# Nanobody mutations against a Cytophagales helix-turn-helix protein

The target, a helix-turn-helix protein from Cytophagales: MMAKRKTKSTKPILNRIKEVLEEQGKTQTWLAEKLDKDFVTVTRYVNNHRQPSLETLFEIGRVLRVNPKDLINY

The starting binder, a nanobody numbered sequentially along its chain: QVQLQESGGGLVQAGGSLRLSCAASGYTFGVDLYGWYRQAPGKEREFVAAINDEGSTYYADSVKGRFTISRDNAKNTVYLQMNSLKPEDTAVYYCAAAGDDADYMAYWGQGTQVTVSS

Co-folded model of the target and the binder:
């Protein structure tokens, strides 16, 4: 039996990367390839399990052609 | 600790199909992502596909539409169905797993060879 899902994460939702990807019809895999980063790293950012550095957030903004402030969940 | 064992590799003609299996054993609590990577001789290991604990699937662009990842929770097994195989798919295929607080795959199988002949 695969591991049961753990208790739902309580990590704060600080970024909107998932929403912006969905609005643009882009995938997490596409983003990982554009950033030249491993899929696990990027899926953690997209799901708010980890936050990217400010430098990476700015790079995500460039790749998605959005202002980095629009990737922050305020 | 998680152990991963791949099976199902082999030699297949271009256009053919193979199904890889990855049996997971040991303490799998906290694993929320299983995936497949591959490495051809002289190339870097590359991402192929992943499936998370909610069933969402992810694919490298090079395999979309041809490969399907799935899981059978009762058997603790992840599958990679590979259709329309091309010589470029020739590689050692690795099963891998990550826990929810890791930024990389922490557990790896030994790999299974897939060879696609023209």
């Amino acid at each position: 039996m695969m591991a049961k899902r753990k208790t739902k994460s309580t990590k704060p939702i600080l970024n909107r990367i998932k929403e912006v990807l969905e609005e643009q019809g882009k995938t997490q895999t596409w983003l990982a390839e554009k950033l030249d980063k491993d899929f696990v790293t990027v899926t953690r950012y997209v799901n708010n399990h980890r936050q990217p550095s400010l430098e990476t957030l700015f790079e995500i903004g460039r790749v998605l052609r959005v202002n980095p402030k629009d990737l922050i969940n305020y | 600790q998680v152990q991963l064992q791949e099976s199902g590799g082999g030699l297949v003609q271009a256009g053919g199909s193979l199904r890889l299996s990855c049996a997971a054993s040991g303490y799998t609590f906290g694993v929320d992502l299983y995936g497949w990577y591959r490495q051809a001789p002289g190339k870097e290991r590359e991402f192929v596909a992943a499936i998370n604990d909610e069933g969402s699937t992810y694919y490298a662009d090079s395999v979309k539409g041809r490969f399907t990842i799935s899981r059978d929770n009762a058997k603790n097994t992840v599958y990679l169905q590979m259709n329309s195989l091309k010589p470029e798919d020739t590689a050692v295929y690795y099963c891998a797993a990550a826990g929810d607080d890791a930024d990389y795959m922490a557990y790896w199988g030994q790999g299974t060879q897939v060879t696609v002949s023209s």

Every structure and binding outcome here was predicted by computation, and none was measured.

## Design 1: Leu29, Trp98 and Gln102

The binder received leucine in place of Phe29 in CDR1, with tryptophan in place of Ala98 and glutamine in place of Ala102 in CDR3. Phe29 had grazed target Ala3, Ala98 had grazed target Val40 and Arg44, and Ala102 had a backbone hydrogen bond with that arginine.

When these mutations were introduced, predicted binding weakened, so the starting design remained the baseline. Trp98 pressed against target Val40 and Arg44, but Gln102 lost the hydrogen bond and Leu29 had no steady partner. The binder shifted, giving up contacts with target Gln28 and Thr29. The larger CDR3 side chains may have pushed it out of position.

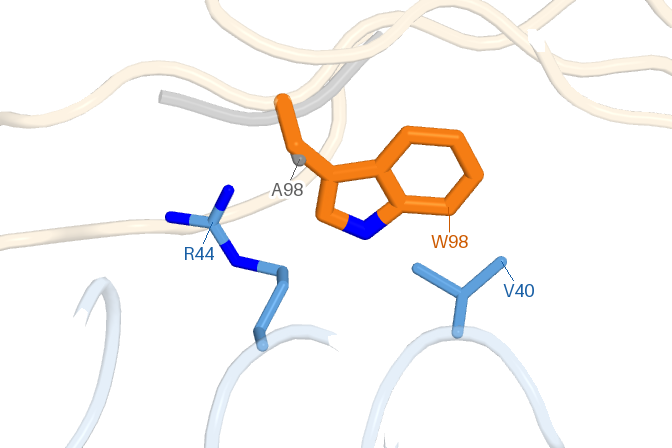
Tryptophan in place of Ala98 near target Val40 and Arg44, with the old binder overlaid on the new pose (old side chain gray, new orange, target blue). In every panel, a dashed line is a polar contact in that particular model; only those that persist from model to model count as bonds in the text.

## Design 2: Tyr103

CDR3 received tyrosine in place of Asp103, which had a salt bridge with target Arg50 and a backbone hydrogen bond with target Thr41.

With tyrosine present, the binder's modelled hold tightened, and this became the baseline. Tyr103 lay against target Thr41, Tyr45 and Arg50 and added a backbone-to-backbone hydrogen bond with Thr41, while binder Tyr104 met target Asp38. In this setting, a closer fit of the loop apparently outweighed the lost salt bridge.

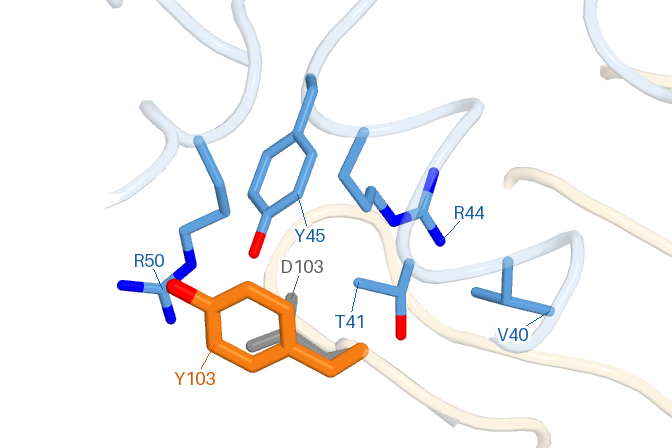
Tyrosine in place of Asp103, beside target Thr41, Tyr45 and Arg50.

## Design 3: Leu59, Pro100 and Ser102

This design put leucine in place of Tyr59 in CDR2, with proline in place of Asp100 and serine in place of Ala102 in CDR3. All had made backbone hydrogen bonds, Tyr59 with target Thr29 and the others with target Arg44.

In this variant, the predicted hold was stronger, and all three mutations were carried forward. Leu59 only brushed target Thr29, but both CDR3 positions kept their bonds, and Pro100 added one with target His49. Binder Asp53, Glu54 and Asp101 gained contacts with target Thr7, Lys6 and Lys11, respectively. Proline restricts backbone motion and may have steadied the loop, though its contribution was not isolated.

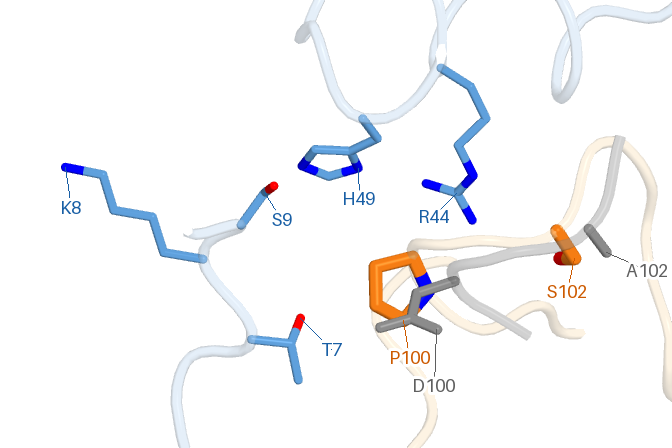
Proline in place of Asp100 and serine in place of Ala102, near target Arg44 and His49.

## Design 4: Ile59 and Phe105

Next came isoleucine in place of Leu59, which had brushed target Thr29, and phenylalanine in place of CDR3's Met105, which had rested on target Val40.

Once these were introduced, computed binding weakened sharply, and the baseline stood. Both new residues kept the same partners, although contacts with target Lys6, Thr7 and His49 disappeared elsewhere. A rigid ring might suit Val40 less than flexible methionine, but the contacts did not explain so large a loss.

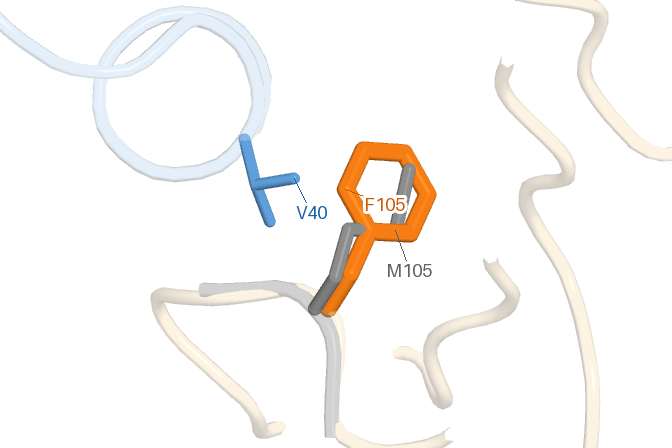
Phenylalanine in place of Met105, beside target Val40.

## Design 5: Ser33, Asn102 and Asp103

The mutations were serine in place of Leu33 in CDR1, asparagine in place of Ser102 and aspartate in place of Tyr103. Leu33 had covered target Phe39 and Val40, Ser102 had bonded with target Arg44, and Tyr103 had spanned target Thr41, Tyr45 and Arg50.

With all three present, the predicted hold loosened greatly, and none was kept. The binder shifted and Ser33 met target Arg44 instead. Asn102 retained its bond, while Asp103 formed a salt bridge with target Arg50 but lost Thr41. Small, polar serine probably could not replace leucine on the hydrophobic patch, though the other mutations may have contributed.

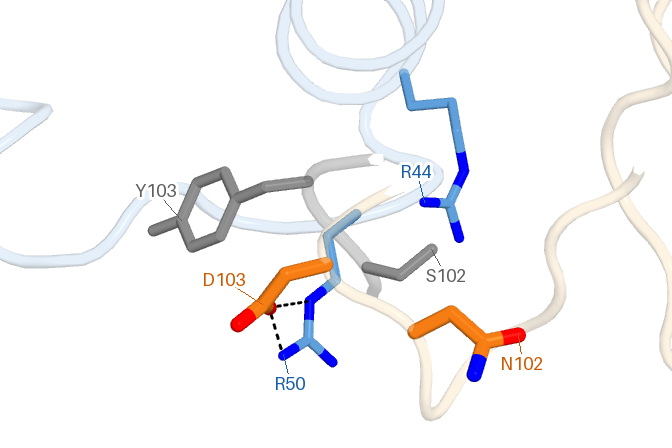
Aspartate in place of Tyr103 and asparagine in place of Ser102, near target Arg44 and Arg50, with the old binder overlaid.

## Design 6: Asp54, Asp103 and Ser104

This design carried aspartate in place of CDR2's Glu54, aspartate in place of Tyr103 and serine in place of Tyr104. Glu54 had leaned on target Lys6, Tyr103 had spanned target Thr41, Tyr45 and Arg50, and Tyr104 had skimmed target Asp38 and Val40.

In this variant, the modelled hold was much weaker, leaving the baseline unchanged. The binder adopted a different pose. Asp103 made polar contacts with its predecessor's partners, but Asp54 and Ser104 only grazed the target. Removing neighboring rings together may have left CDR3 too little surface to seat itself.

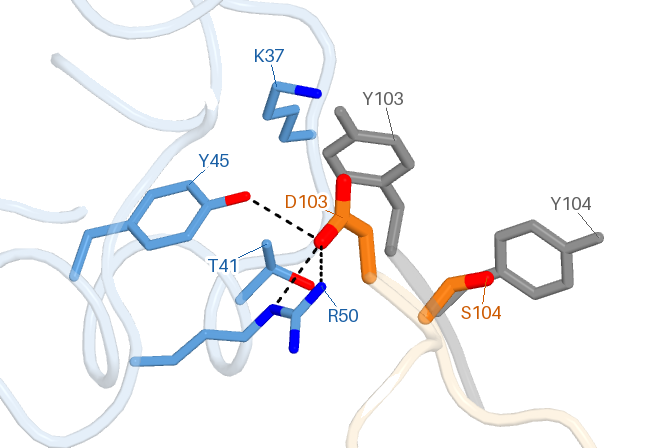
Aspartate in place of Tyr103 and serine in place of Tyr104, near target Thr41, Tyr45 and Arg50, with the old binder overlaid.

## Design 7: Ser29

CDR1 received serine in place of Phe29, which had lightly touched target Ala3 and Thr7.

When serine was introduced, predicted binding stayed about the same, and the baseline was retained. Ser29, like leucine earlier, found no steady partner, suggesting that this position contributed little to the interface.

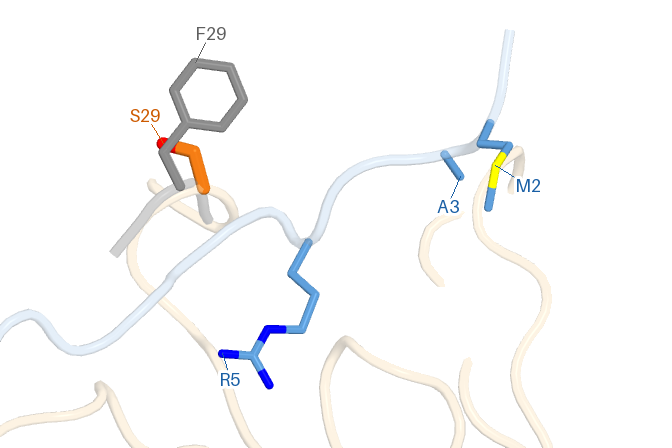
Serine in place of Phe29, near target Met2, Ala3 and Arg5.

## Design 8: Thr56

CDR2 received threonine in place of Ser56, which had no lasting target contact.

With threonine present, the computed hold was essentially maintained, and the baseline stayed. Thr56 also made no lasting contact, so its extra methyl group presumably had nothing to engage. Bonds with target Thr7 and His49 vanished elsewhere at no evident cost.

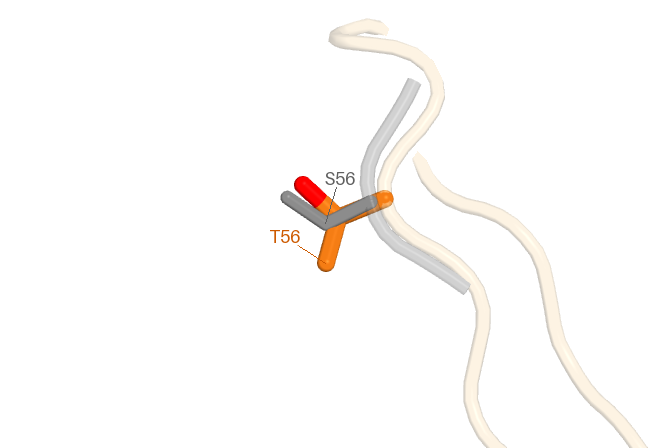
Threonine in place of Ser56, with no target residue close enough to draw.

## Design 9: Gly53 and Thr103

The binder received glycine in place of CDR2's Asp53, which had hydrogen-bonded with target Thr7, and threonine in place of Tyr103, which had spanned target Thr41, Tyr45 and Arg50.

In this variant, the predicted hold was roughly unchanged, and neither mutation was adopted. Gly53 lost contact, while Thr103 kept a backbone hydrogen bond with target Thr41 and nestled against Thr41, Arg44 and Arg50. A smaller side chain could apparently serve here, and the Thr7 bonds seemed dispensable.

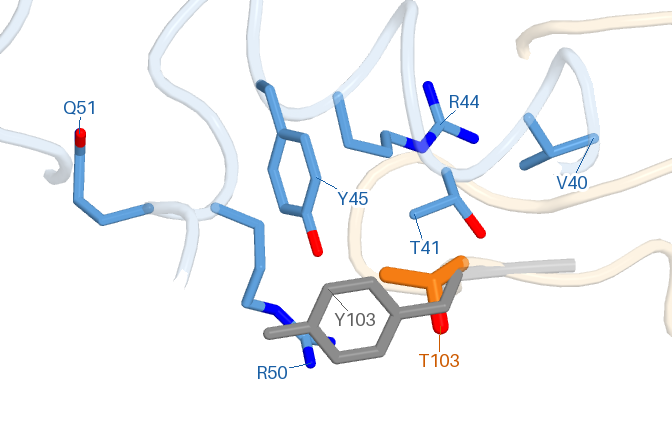
Threonine in place of Tyr103, among target Thr41, Arg44, Tyr45 and Arg50.

## Design 10: Asn32, Met50 and Asp99

Each CDR changed, with asparagine in place of Asp32, methionine in place of Ala50 and aspartate in place of Gly99. Asp32 had touched target Thr7 and formed a salt bridge with target Arg44, Ala50 had sat against target Phe39, and Gly99 had a backbone hydrogen bond with Arg44.

When these were introduced, predicted binding fell steeply, and the baseline stood. No reliable pose emerged, so new contacts could not be read. Neutralizing Asp32 or crowding target Phe39 were plausible causes, but neither was tested alone.

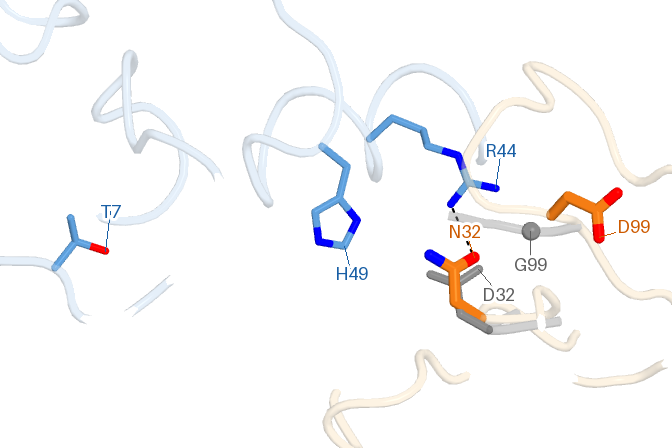
Asparagine in place of Asp32 and aspartate in place of Gly99, with target Thr7, Arg44 and His49.

## Design 11: Gln34

CDR1 received glutamine in place of Tyr34, which had no consistent target partner.

With glutamine present, the modelled hold barely changed, and the baseline was kept. Gln34 had no partner either, which probably explained the indifference to losing the ring.

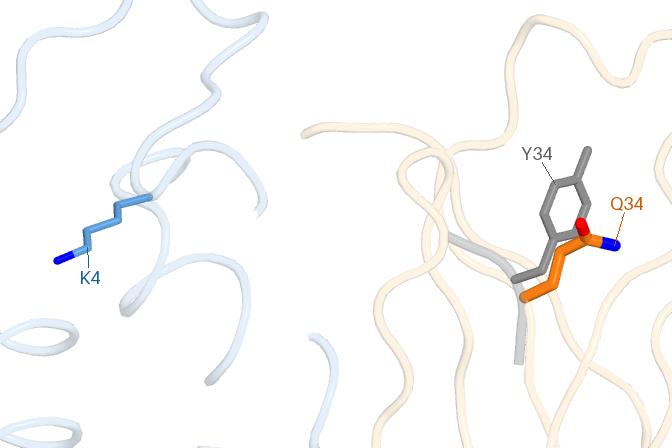
Glutamine in place of Tyr34, near target Lys4.

## Design 12: Asp103

This time aspartate in place of Tyr103 came alone, removing the ring that had lain against target Thr41, Tyr45 and Arg50.

In this variant, the predicted hold was about equal to the baseline's, and tyrosine stayed. Asp103 regained the salt bridge with target Arg50 and kept the backbone-to-backbone bond with Thr41 that it had lacked in the starting design. Tyrosine's advantage thus seemed to depend on the surrounding loop, and aspartate alone could not account for designs 5 and 6.

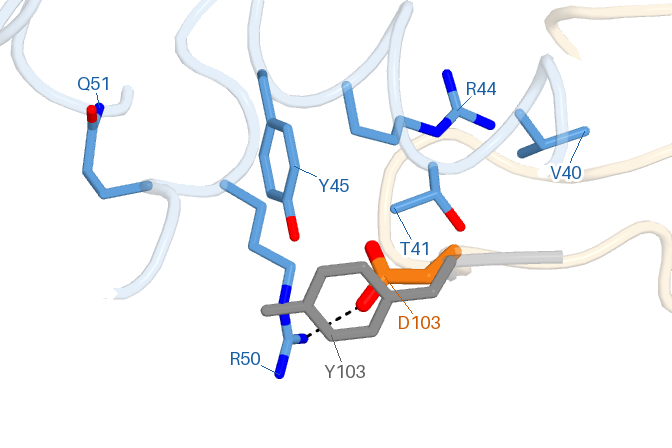
Aspartate in place of Tyr103, beside target Thr41, Tyr45 and Arg50.

## Design 13: Asp99 and Ser106

CDR3 received aspartate in place of Gly99, which had a backbone hydrogen bond with target Arg44, and serine in place of Ala106, which had no steady contact.

When both were introduced, computed binding improved, making this the baseline. Asp99 kept the bond and Ser106 stayed clear of the target. Binder Leu59 gained a backbone hydrogen bond with target Thr29, while contacts with target Lys6 and Thr7 lapsed. Replacing glycine may have stiffened the loop, and negative charge may suit this basic region, but the contacts did not settle the cause.

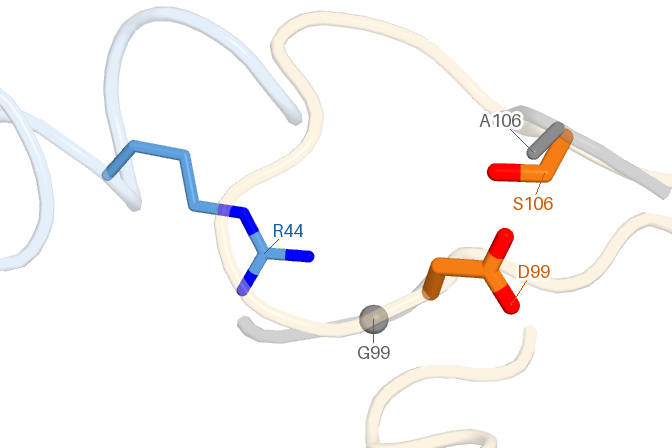
Aspartate in place of Gly99 and serine in place of Ala106, with target Arg44.

## Design 14: Asn59 and Met102

The mutations were asparagine in place of Leu59 and methionine in place of Ser102, residues that had backbone hydrogen bonds with target Thr29 and Arg44, respectively.

With this pair present, the predicted hold loosened, and neither was kept. Met102 retained its bond, but Asn59 merely brushed target Thr29, and binder framework residue Phe47 lost contact with it too. Either poorer seating at Thr29 or extra bulk at position 102 could have been responsible.

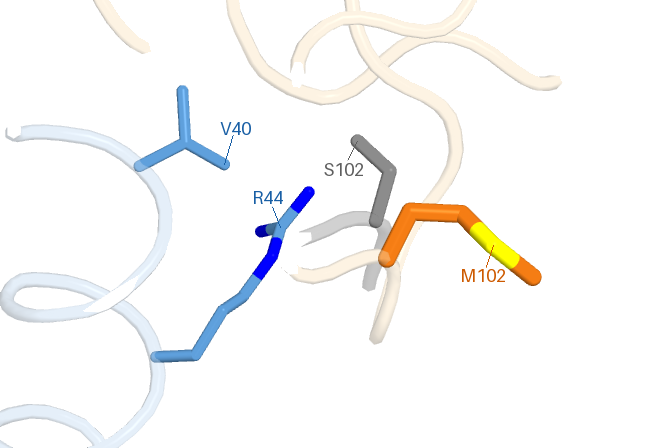
Methionine in place of Ser102, near target Val40 and Arg44.

## Design 15: Val33

CDR1 received valine in place of Leu33, which had rested against target Val40.

In the valine variant, the modelled hold was far weaker, and leucine stayed. No dependable pose was found. Valine is hydrophobic too, but it is shorter and branches nearer the backbone, so this site probably required leucine's reach and shape.

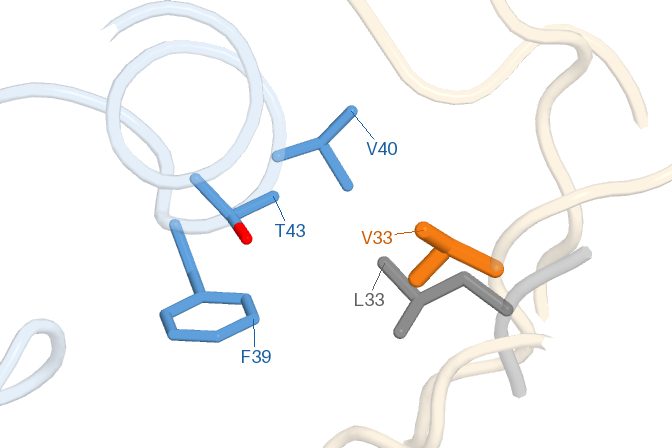
Valine in place of Leu33, with target Phe39, Val40 and Thr43.

## Design 16: Ile33, Glu101 and Asn102

The binder received isoleucine in place of Leu33, glutamate in place of Asp101 and asparagine in place of Ser102. Leu33 had contacted target Val40, Asp101 had a salt bridge with target Lys11 and a backbone hydrogen bond with target Arg50, and Ser102 had bonded with target Arg44.

When these were introduced, predicted binding weakened greatly, and the baseline stood. Asn102 kept its bond, but Ile33 only skimmed target Thr43 and Arg44, and Glu101 lost both partners. Similar chemistry apparently could not make up for altered branching and length, though the effects were not separated.

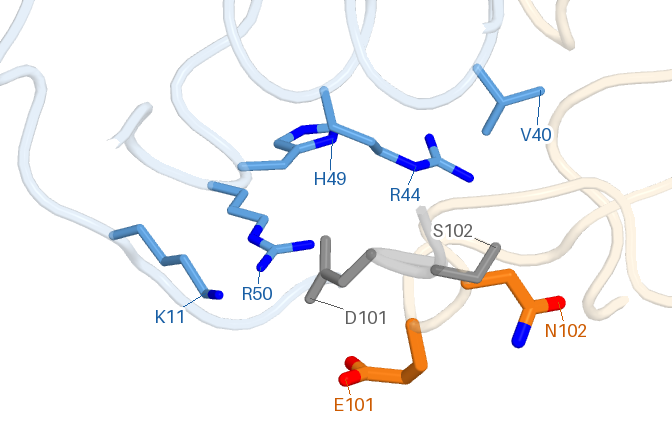
Glutamate in place of Asp101 and asparagine in place of Ser102, near target Lys11, Arg44 and Arg50.

## The final design and what the target wants

Design 13 was the best overall, with a confidently modelled interface and far better predicted binding than the start. It carried Leu59, Asp99, Pro100, Ser102, Tyr103 and Ser106.

Its sequence: QVQLQESGGGLVQAGGSLRLSCAASGYTFGVDLYGWYRQAPGKEREFVAAINDEGSTYLADSVKGRFTISRDNAKNTVYLQMNSLKPEDTAVYYCAAADPDSYYMSYWGQGTQVTVSS

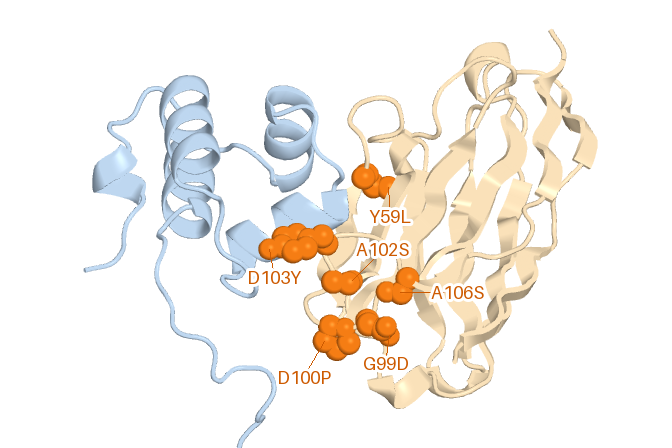
The final complex, with the target pale blue, the binder pale orange and side chains that differ from the start as orange spheres.

The predictions favored hydrophobic cover for target Phe39 and Val40, supplied by binder Leu33, Phe47, Ala50, Tyr58 and Met105. Leu33 had the clearest support, since every design replacing it fared far worse. Alongside, binder Tyr37 and Tyr104 met target Asp38, and Leu59 bonded with target Thr29.

For the target's basic residues, the predictions favored binder Asp32 against Arg44 and Asp101 against Lys11, with CDR3 backbone hydrogen bonds to Arg44, Arg50 and Thr41. Small residues at binder position 102 accompanied the better designs. Position 103 accepted tyrosine, threonine or aspartate in designs that kept a bond with target Thr41, while positions 29, 34 and 56 seemed to matter little.

The predictions argued most directly against shortening Leu33. Less certainly, because these mutations came in groups, they disfavored bulk at binder positions 50, 98 and 102, a ring at 105, removing both tyrosines at 103 and 104, and altering Asp32 or Asp101.